Shaping a minibinder against a Pseudomonas DUF4224 protein

The target is a DUF4224 domain-containing protein from Pseudomonas, and the sequence used here may be just one domain of it. The site spans helix, strand and loop, mixing positively charged lysines and arginines with aromatic and small polar side chains.

Target sequence: MNTIEFLSHQEVCELTGARTKAGQIAVLARNGIRHTIKRTGWPCVVAAALVGGKEAVKESTGWQPRKAG

The starting design is a helical minibinder of 94 residues: SNAELRRRGEALFDRATVLSEKIDALLAGHEDLFKKDEPETSDAFLNVFSRFSVYFDAGNYRAADRYAKEKGFEKLMDDTKVVLAAVEAAVAAQ

Predicted starting complex, target first:
Amino acid sequence: MNTIEFLSHQEVCELTGARTKAGQIAVLARNGIRHTIKRTGWPCVVAAALVGGKEAVKESTGWQPRKAG
Amino acid sequence: SNAELRRRGEALFDRATVLSEKIDALLAGHEDLFKKDEPETSDAFLNVFSRFSVYFDAGNYRAADRYAKEKGFEKLMDDTKVVLAAVEAAVAAQ
């Protein structure tokens, strides 16, 4: 059945290059990646947040569609 | 019952929160102590806790409980405690 599609902890680590809560959140915020903060303090990135942006010509981090803000 | 599932989920959530906070604190100061060839137990734990918390916070206590059983969440927490104790001992020895 349908499950909530969000990045695993390892996928967030790969996406952000950070393993700590603060590091992950800082990178997500800096790159304008939509996320929520669970009551555990860890960020949650739903898969849709990575495909919801406009088609960009280049992505400096290699992730689409990452944009500032 | 739903109340029993909620109580079991709360107990798991509370245990997992303690471990998650310890992992975060140790990573902030001693990330290199996690880089040995030991299993990625803490990462696997954080992956499972991440999805468990989504079910639990949505009030889907049956899904949370089923997922925890499917993934062996309690054993994973037990294994994580062992890893963290070893890291803490290494920190104390420095």

All structures and binding effects described here are computed predictions, not laboratory measurements. Each variant is built from and compared with the template, meaning the best design so far. Substitutions are always in the binder, and target residues are labelled as such.

The first variant is R51→V. In helix 2, R51 hydrogen-bonds to the backbone of target I4 and rests against target F6. The substitution is predicted to weaken binding. No reliable complex emerges, plausibly because valine has neither the reach nor the hydrogen-bonding group of arginine.

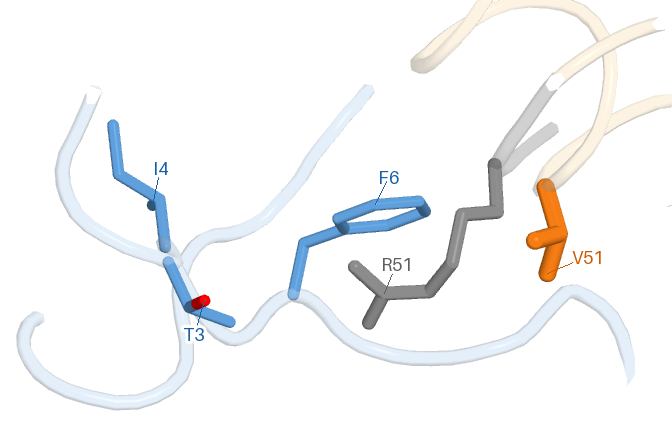
R51→V near target T3, I4 and F6, with the old side chain gray, the new one orange and target residues blue. The close-ups each come from a single predicted structure, whose polar contacts are dashed; only those that persist from model to model count as bonds in the text.

F13→Y + E88→R changes a helix 1 ring lying against target R39 and a helix 4 residue with no lasting target contact. The pair is predicted to be harmless but brings no gain, so the template stays. Y13 touches target R39 and T40, while the bonds from binder S20 to target W42 and from binder E21 to target K21 disappear, perhaps offsetting the added packing.

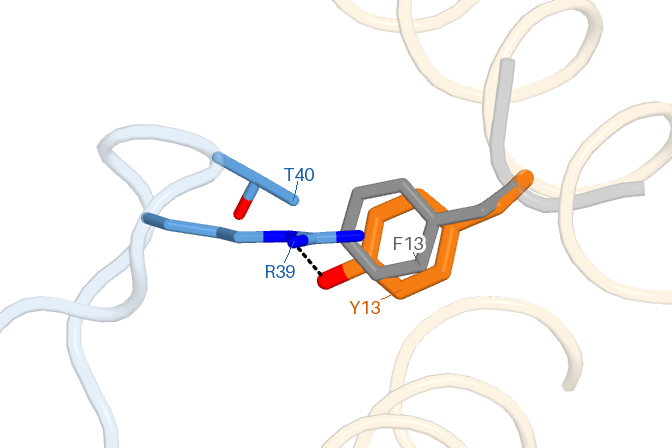
F13→Y beside target R39 and T40.

E21→R + E31→D + N47→H alters three polar contacts. E21 forms a salt bridge with target K21, loop residue E31 forms another with target R19, and N47 in helix 2 hydrogen-bonds to the backbone of target H9 and Q10. Binding is predicted to weaken, and the binder's placement becomes uncertain. Charge repulsion, a shortened acid or a bulky ring could each be responsible.

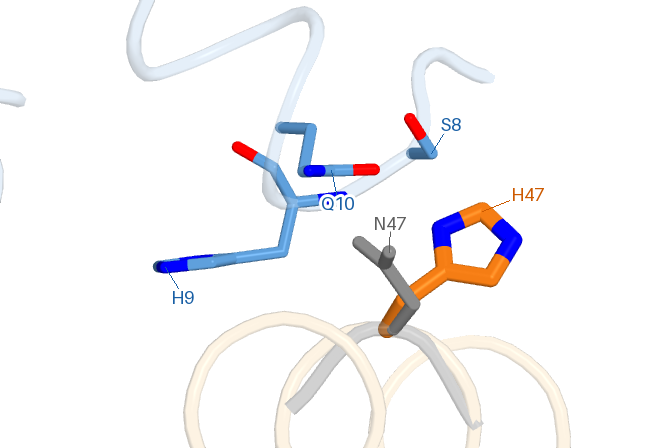
N47→H, overlaid on the template's pose, with target S8, H9 and Q10.

F34→Y + N47→H + V54→I combines the same histidine with changes to loop residue F34, which grazes target R19, and helix 2 residue V54, which sits against target F6. The combination is predicted to be harmful and yields no dependable complex. The shared N47→H is a suspect, although neither variant isolates it.

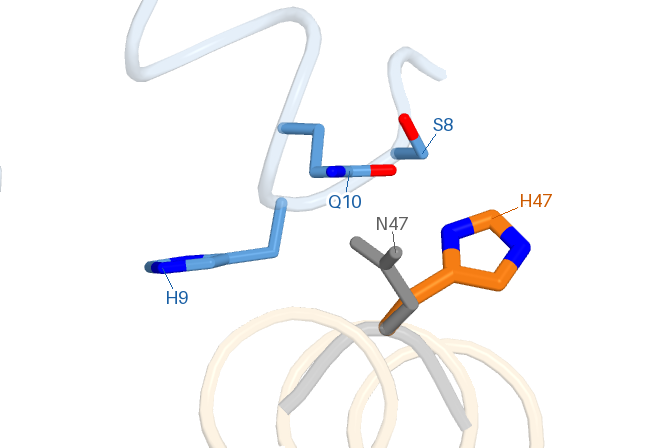
N47→H near target S8, H9 and Q10, superimposed on the template's pose.

R51→K keeps a positive charge at the position touching target I4 and F6. It is predicted to weaken binding, leaving no well-defined arrangement. Since lysine and valine both fall short, this template seems to depend on arginine's long, flat-tipped side chain more than on charge alone.

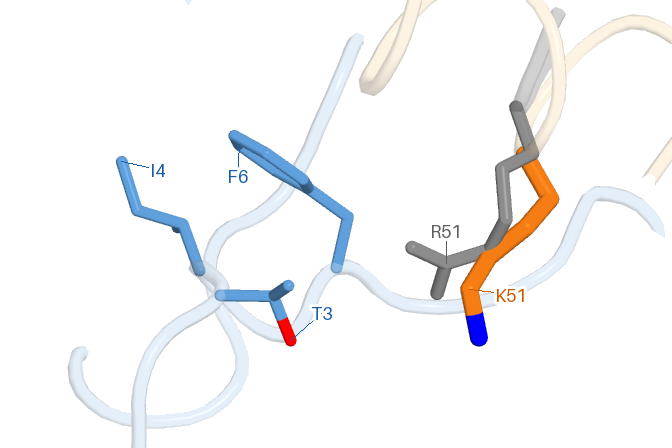
R51→K with target T3, I4 and F6.

In D24→T + N47→Q, helix 1 residue D24 starts out bonded to the backbone of target K21 and nestled against target K21 and W42, while N47 holds the backbone of target H9 and Q10. The pair is predicted to be harmful. The binder finds no convincing position, possibly because backbone hydrogen bonds tolerate little change in side-chain geometry.

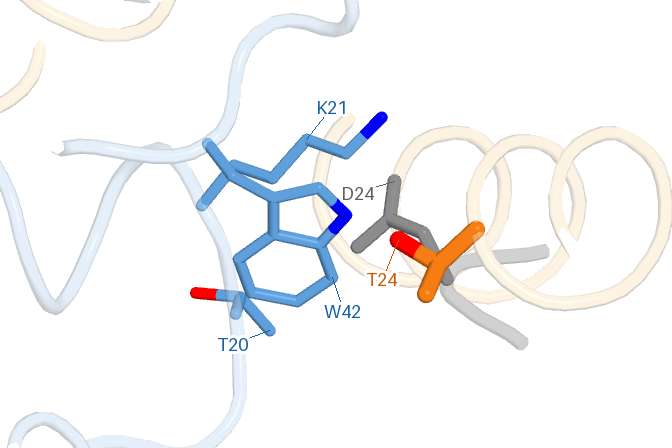
D24→T beside target T20, K21 and W42.

F13→Q + D24→Q + L46→A replaces the ring on target R39, the aspartate at target K21 and a helix 2 leucine lying against target H9 and W42. Predicted binding is weaker, with no trustworthy structure to inspect. Lost nonpolar packing is a reasonable explanation, but it cannot be separated from the change at D24.

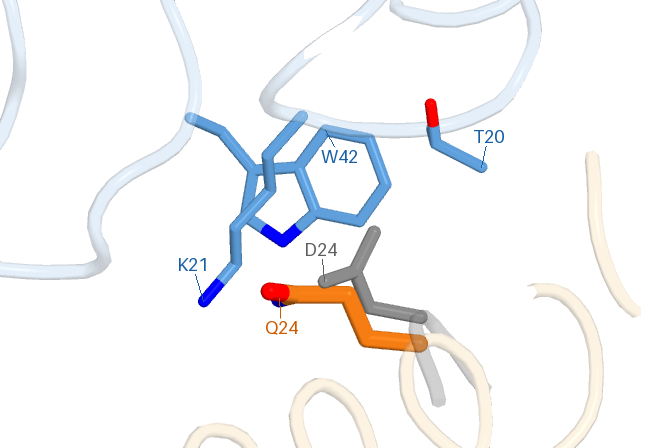
D24→Q, overlaid on the template's pose, with target T20, K21 and W42.

P39→M changes a proline early in helix 2 that has no consistent target contact. It is predicted to strengthen binding and becomes the template. M39 lies against target R19, suggesting that its flexible, nonpolar side chain adds useful packing on the arginine. Removing proline may also alter the start of the helix.

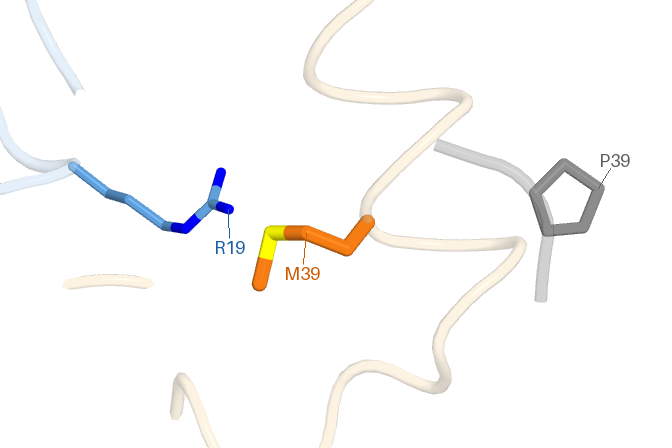
P39→M beside target R19, with the earlier binder laid onto the variant's pose.

E21→D + V54→N alters E21, which in this template only brushes target K21, and the valine against target F6. The pair is predicted to strengthen binding greatly, and both substitutions are carried forward. D21 makes a salt bridge with target K21, N54 hydrogen-bonds to target K38, and binder D57 gains a bridge to that same lysine. Meanwhile, binder S50 loses its bond to target K38, and binder R51 no longer leans on target F6. Better pairing with the two lysines probably outweighs these losses, though neither substitution can take sole credit.

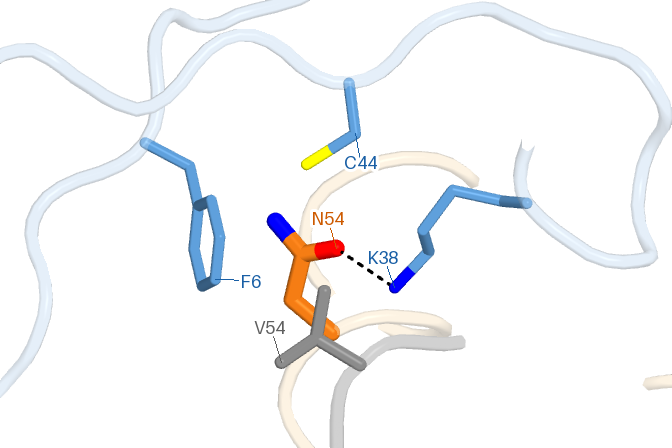
V54→N among target F6, K38 and C44.

E4→L + S53→D + F56→L involves little existing contact. E4 in helix 1 has no steady partner, while in helix 2, S53 skims target K38 and T40 and F56 skims target R39. The set is predicted to be helpful, and all three enter the template. D53 forms salt bridges with target K38 and R39, whereas L4 stays unengaged and L56 remains marginal. The added acid is the likeliest contributor, but it is not tested alone.

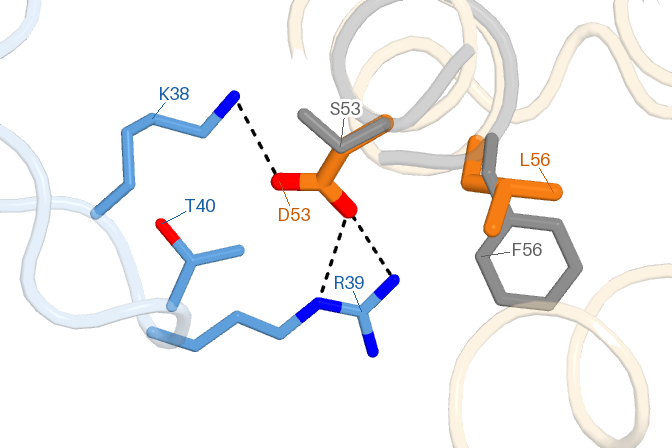
S53→D + F56→L near target K38, R39 and T40.

D24→E lengthens by one carbon the acid that touches target K21 and bonds to its backbone. This is predicted to weaken binding sharply. E24 keeps both interactions and also touches target T20, so the contacts do not explain the result. The longer side chain may fit only with strain.

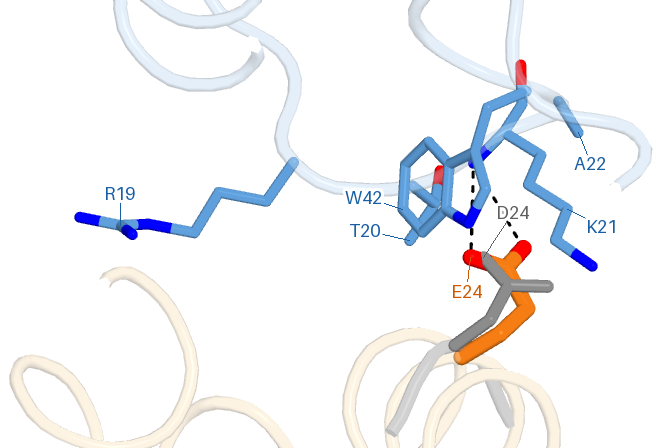
D24→E with target R19, T20, K21, A22 and W42.

T17→K + K81→E + E88→Q changes one position in helix 1 and two in helix 4, none in steady contact with the target. Predicted binding is about the same, and the template is retained. K17 and binder D53 both gain packing on target T40, but K17 nears the like charge of target K21, and binder N54 loses a contact with target F6. These effects may cancel.

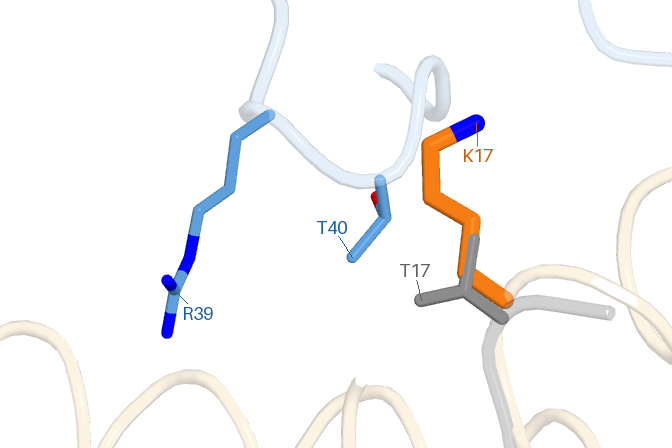
T17→K near target R39 and T40.

S42→A removes a hydroxyl from a helix 2 residue without a regular target partner. It is predicted to be harmless, with no gain to carry forward. A42 is equally unengaged, which probably explains the indifference.

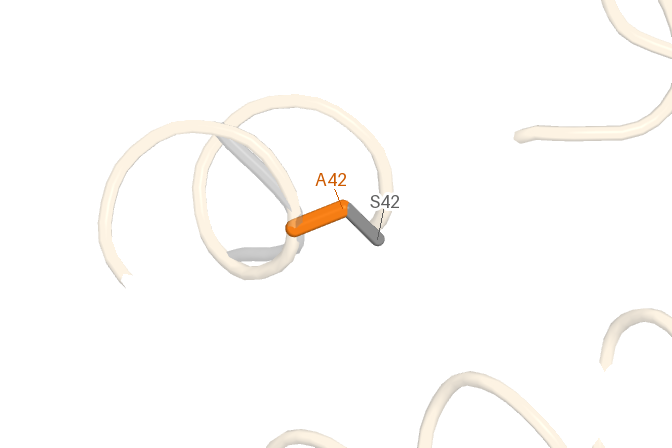
S42→A, with no target residue close enough to draw.

D24→Q + D43→L removes two acids, one at the backbone of target K21 and one in helix 2 that forms a salt bridge with target R19. The pair is predicted to be very harmful. No reliable complex forms, consistent with losing a charge pair and disturbing the sensitive position 24.

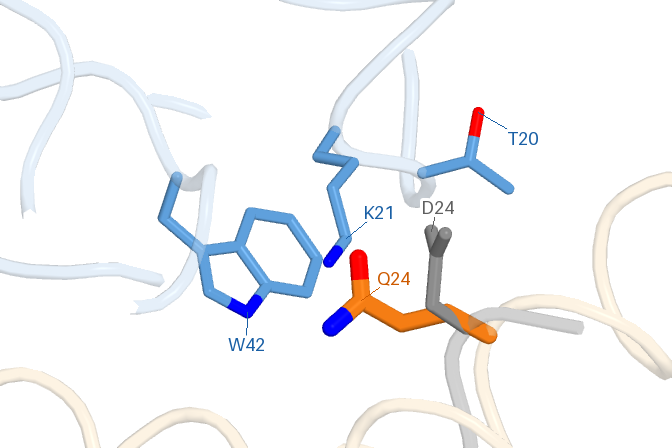
D24→Q beside target T20, K21 and W42.

D43→W + L46→N + N47→Y rewrites the stretch of helix 2 that pairs with target R19, covers target H9 and W42, and bonds to the backbone of target H9 and Q10. Binding is predicted to weaken greatly, and the docking becomes uncertain. Two large rings may crowd the interface, while asparagine is probably a poor stand-in for leucine's nonpolar surface.

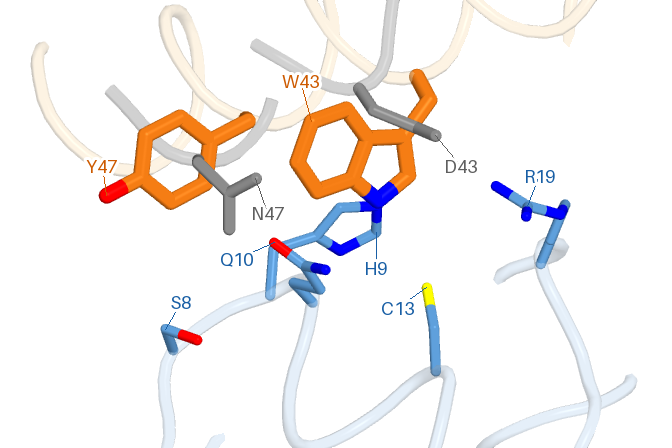
D43→W + N47→Y with target S8, H9, Q10, C13 and R19.

A28→E extends a helix 1 residue that just reaches target T20. The substitution is predicted to be neutral and is not adopted. E28 touches and hydrogen-bonds to target T20, but the bond may do little more than replace one made with water.

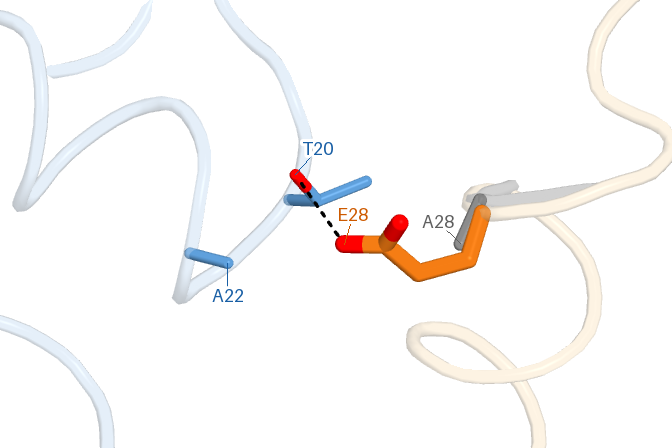
A28→E near target T20 and A22.

S50→T adds a methyl group to a helix 2 serine that now only grazes target H9 and G69. It is predicted to leave binding essentially unchanged, so the template stands. T50 still grazes target H9, and binder D53 picks up packing on target T40, apparently too little to matter.

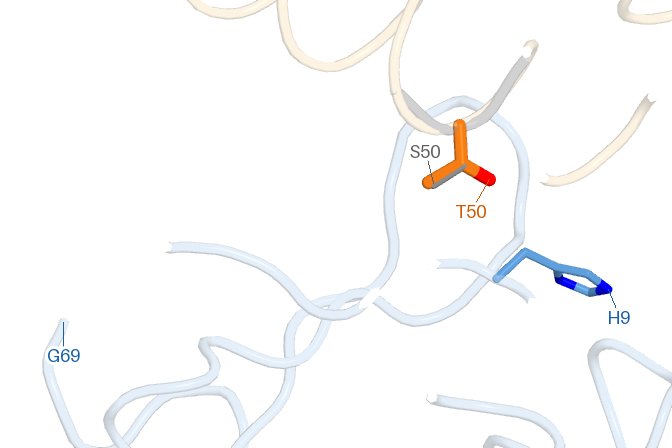
S50→T beside target H9 and G69.

The best design overall carries E4→L + E21→D + P39→M + S53→D + V54→N + F56→L. It has a confidently modelled interface and is predicted to bind far more strongly than the starting design.

Final sequence: SNALLRRRGEALFDRATVLSDKIDALLAGHEDLFKKDEMETSDAFLNVFSRFDNYLDAGNYRAADRYAKEKGFEKLMDDTKVVLAAVEAAVAAQ

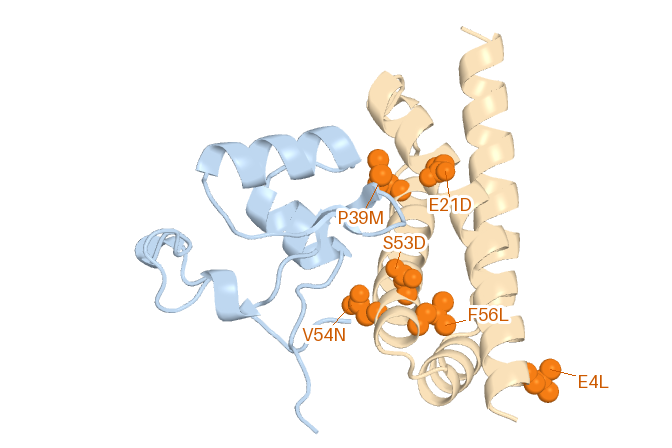
The whole final complex, with the target pale blue, the binder pale orange and side chains that differ from the start as orange spheres.

The predictions favor a binder whose first two helices meet the target's positive charges with acids and short polar side chains. D53, N54 and D57 gather around target K38, with both acids also reaching target R39. E31 and D43 pair with target R19 while L27 and M39 pack against it, and D21 pairs with target K21. Aspartate is preferred at position 24, where even glutamate is costly. Asparagine appears preferable at 47, although its replacements are only tested in combination. S20 offers a hydrogen bond to target W42, and nonpolar packing comes from L46 on target H9 and W42, F13 on target R39 and T40, and F49 on target T40.

The predictions argue against resizing the backbone-binding residues at 24 and 47, and against combinations that strip interface acids or replace L46 with a small or polar residue. Keeping R51 is prudent because the starting design depends on it, though it is not among the final design's main contacts. An extra contact, as at position 28, does not by itself mean stronger predicted binding.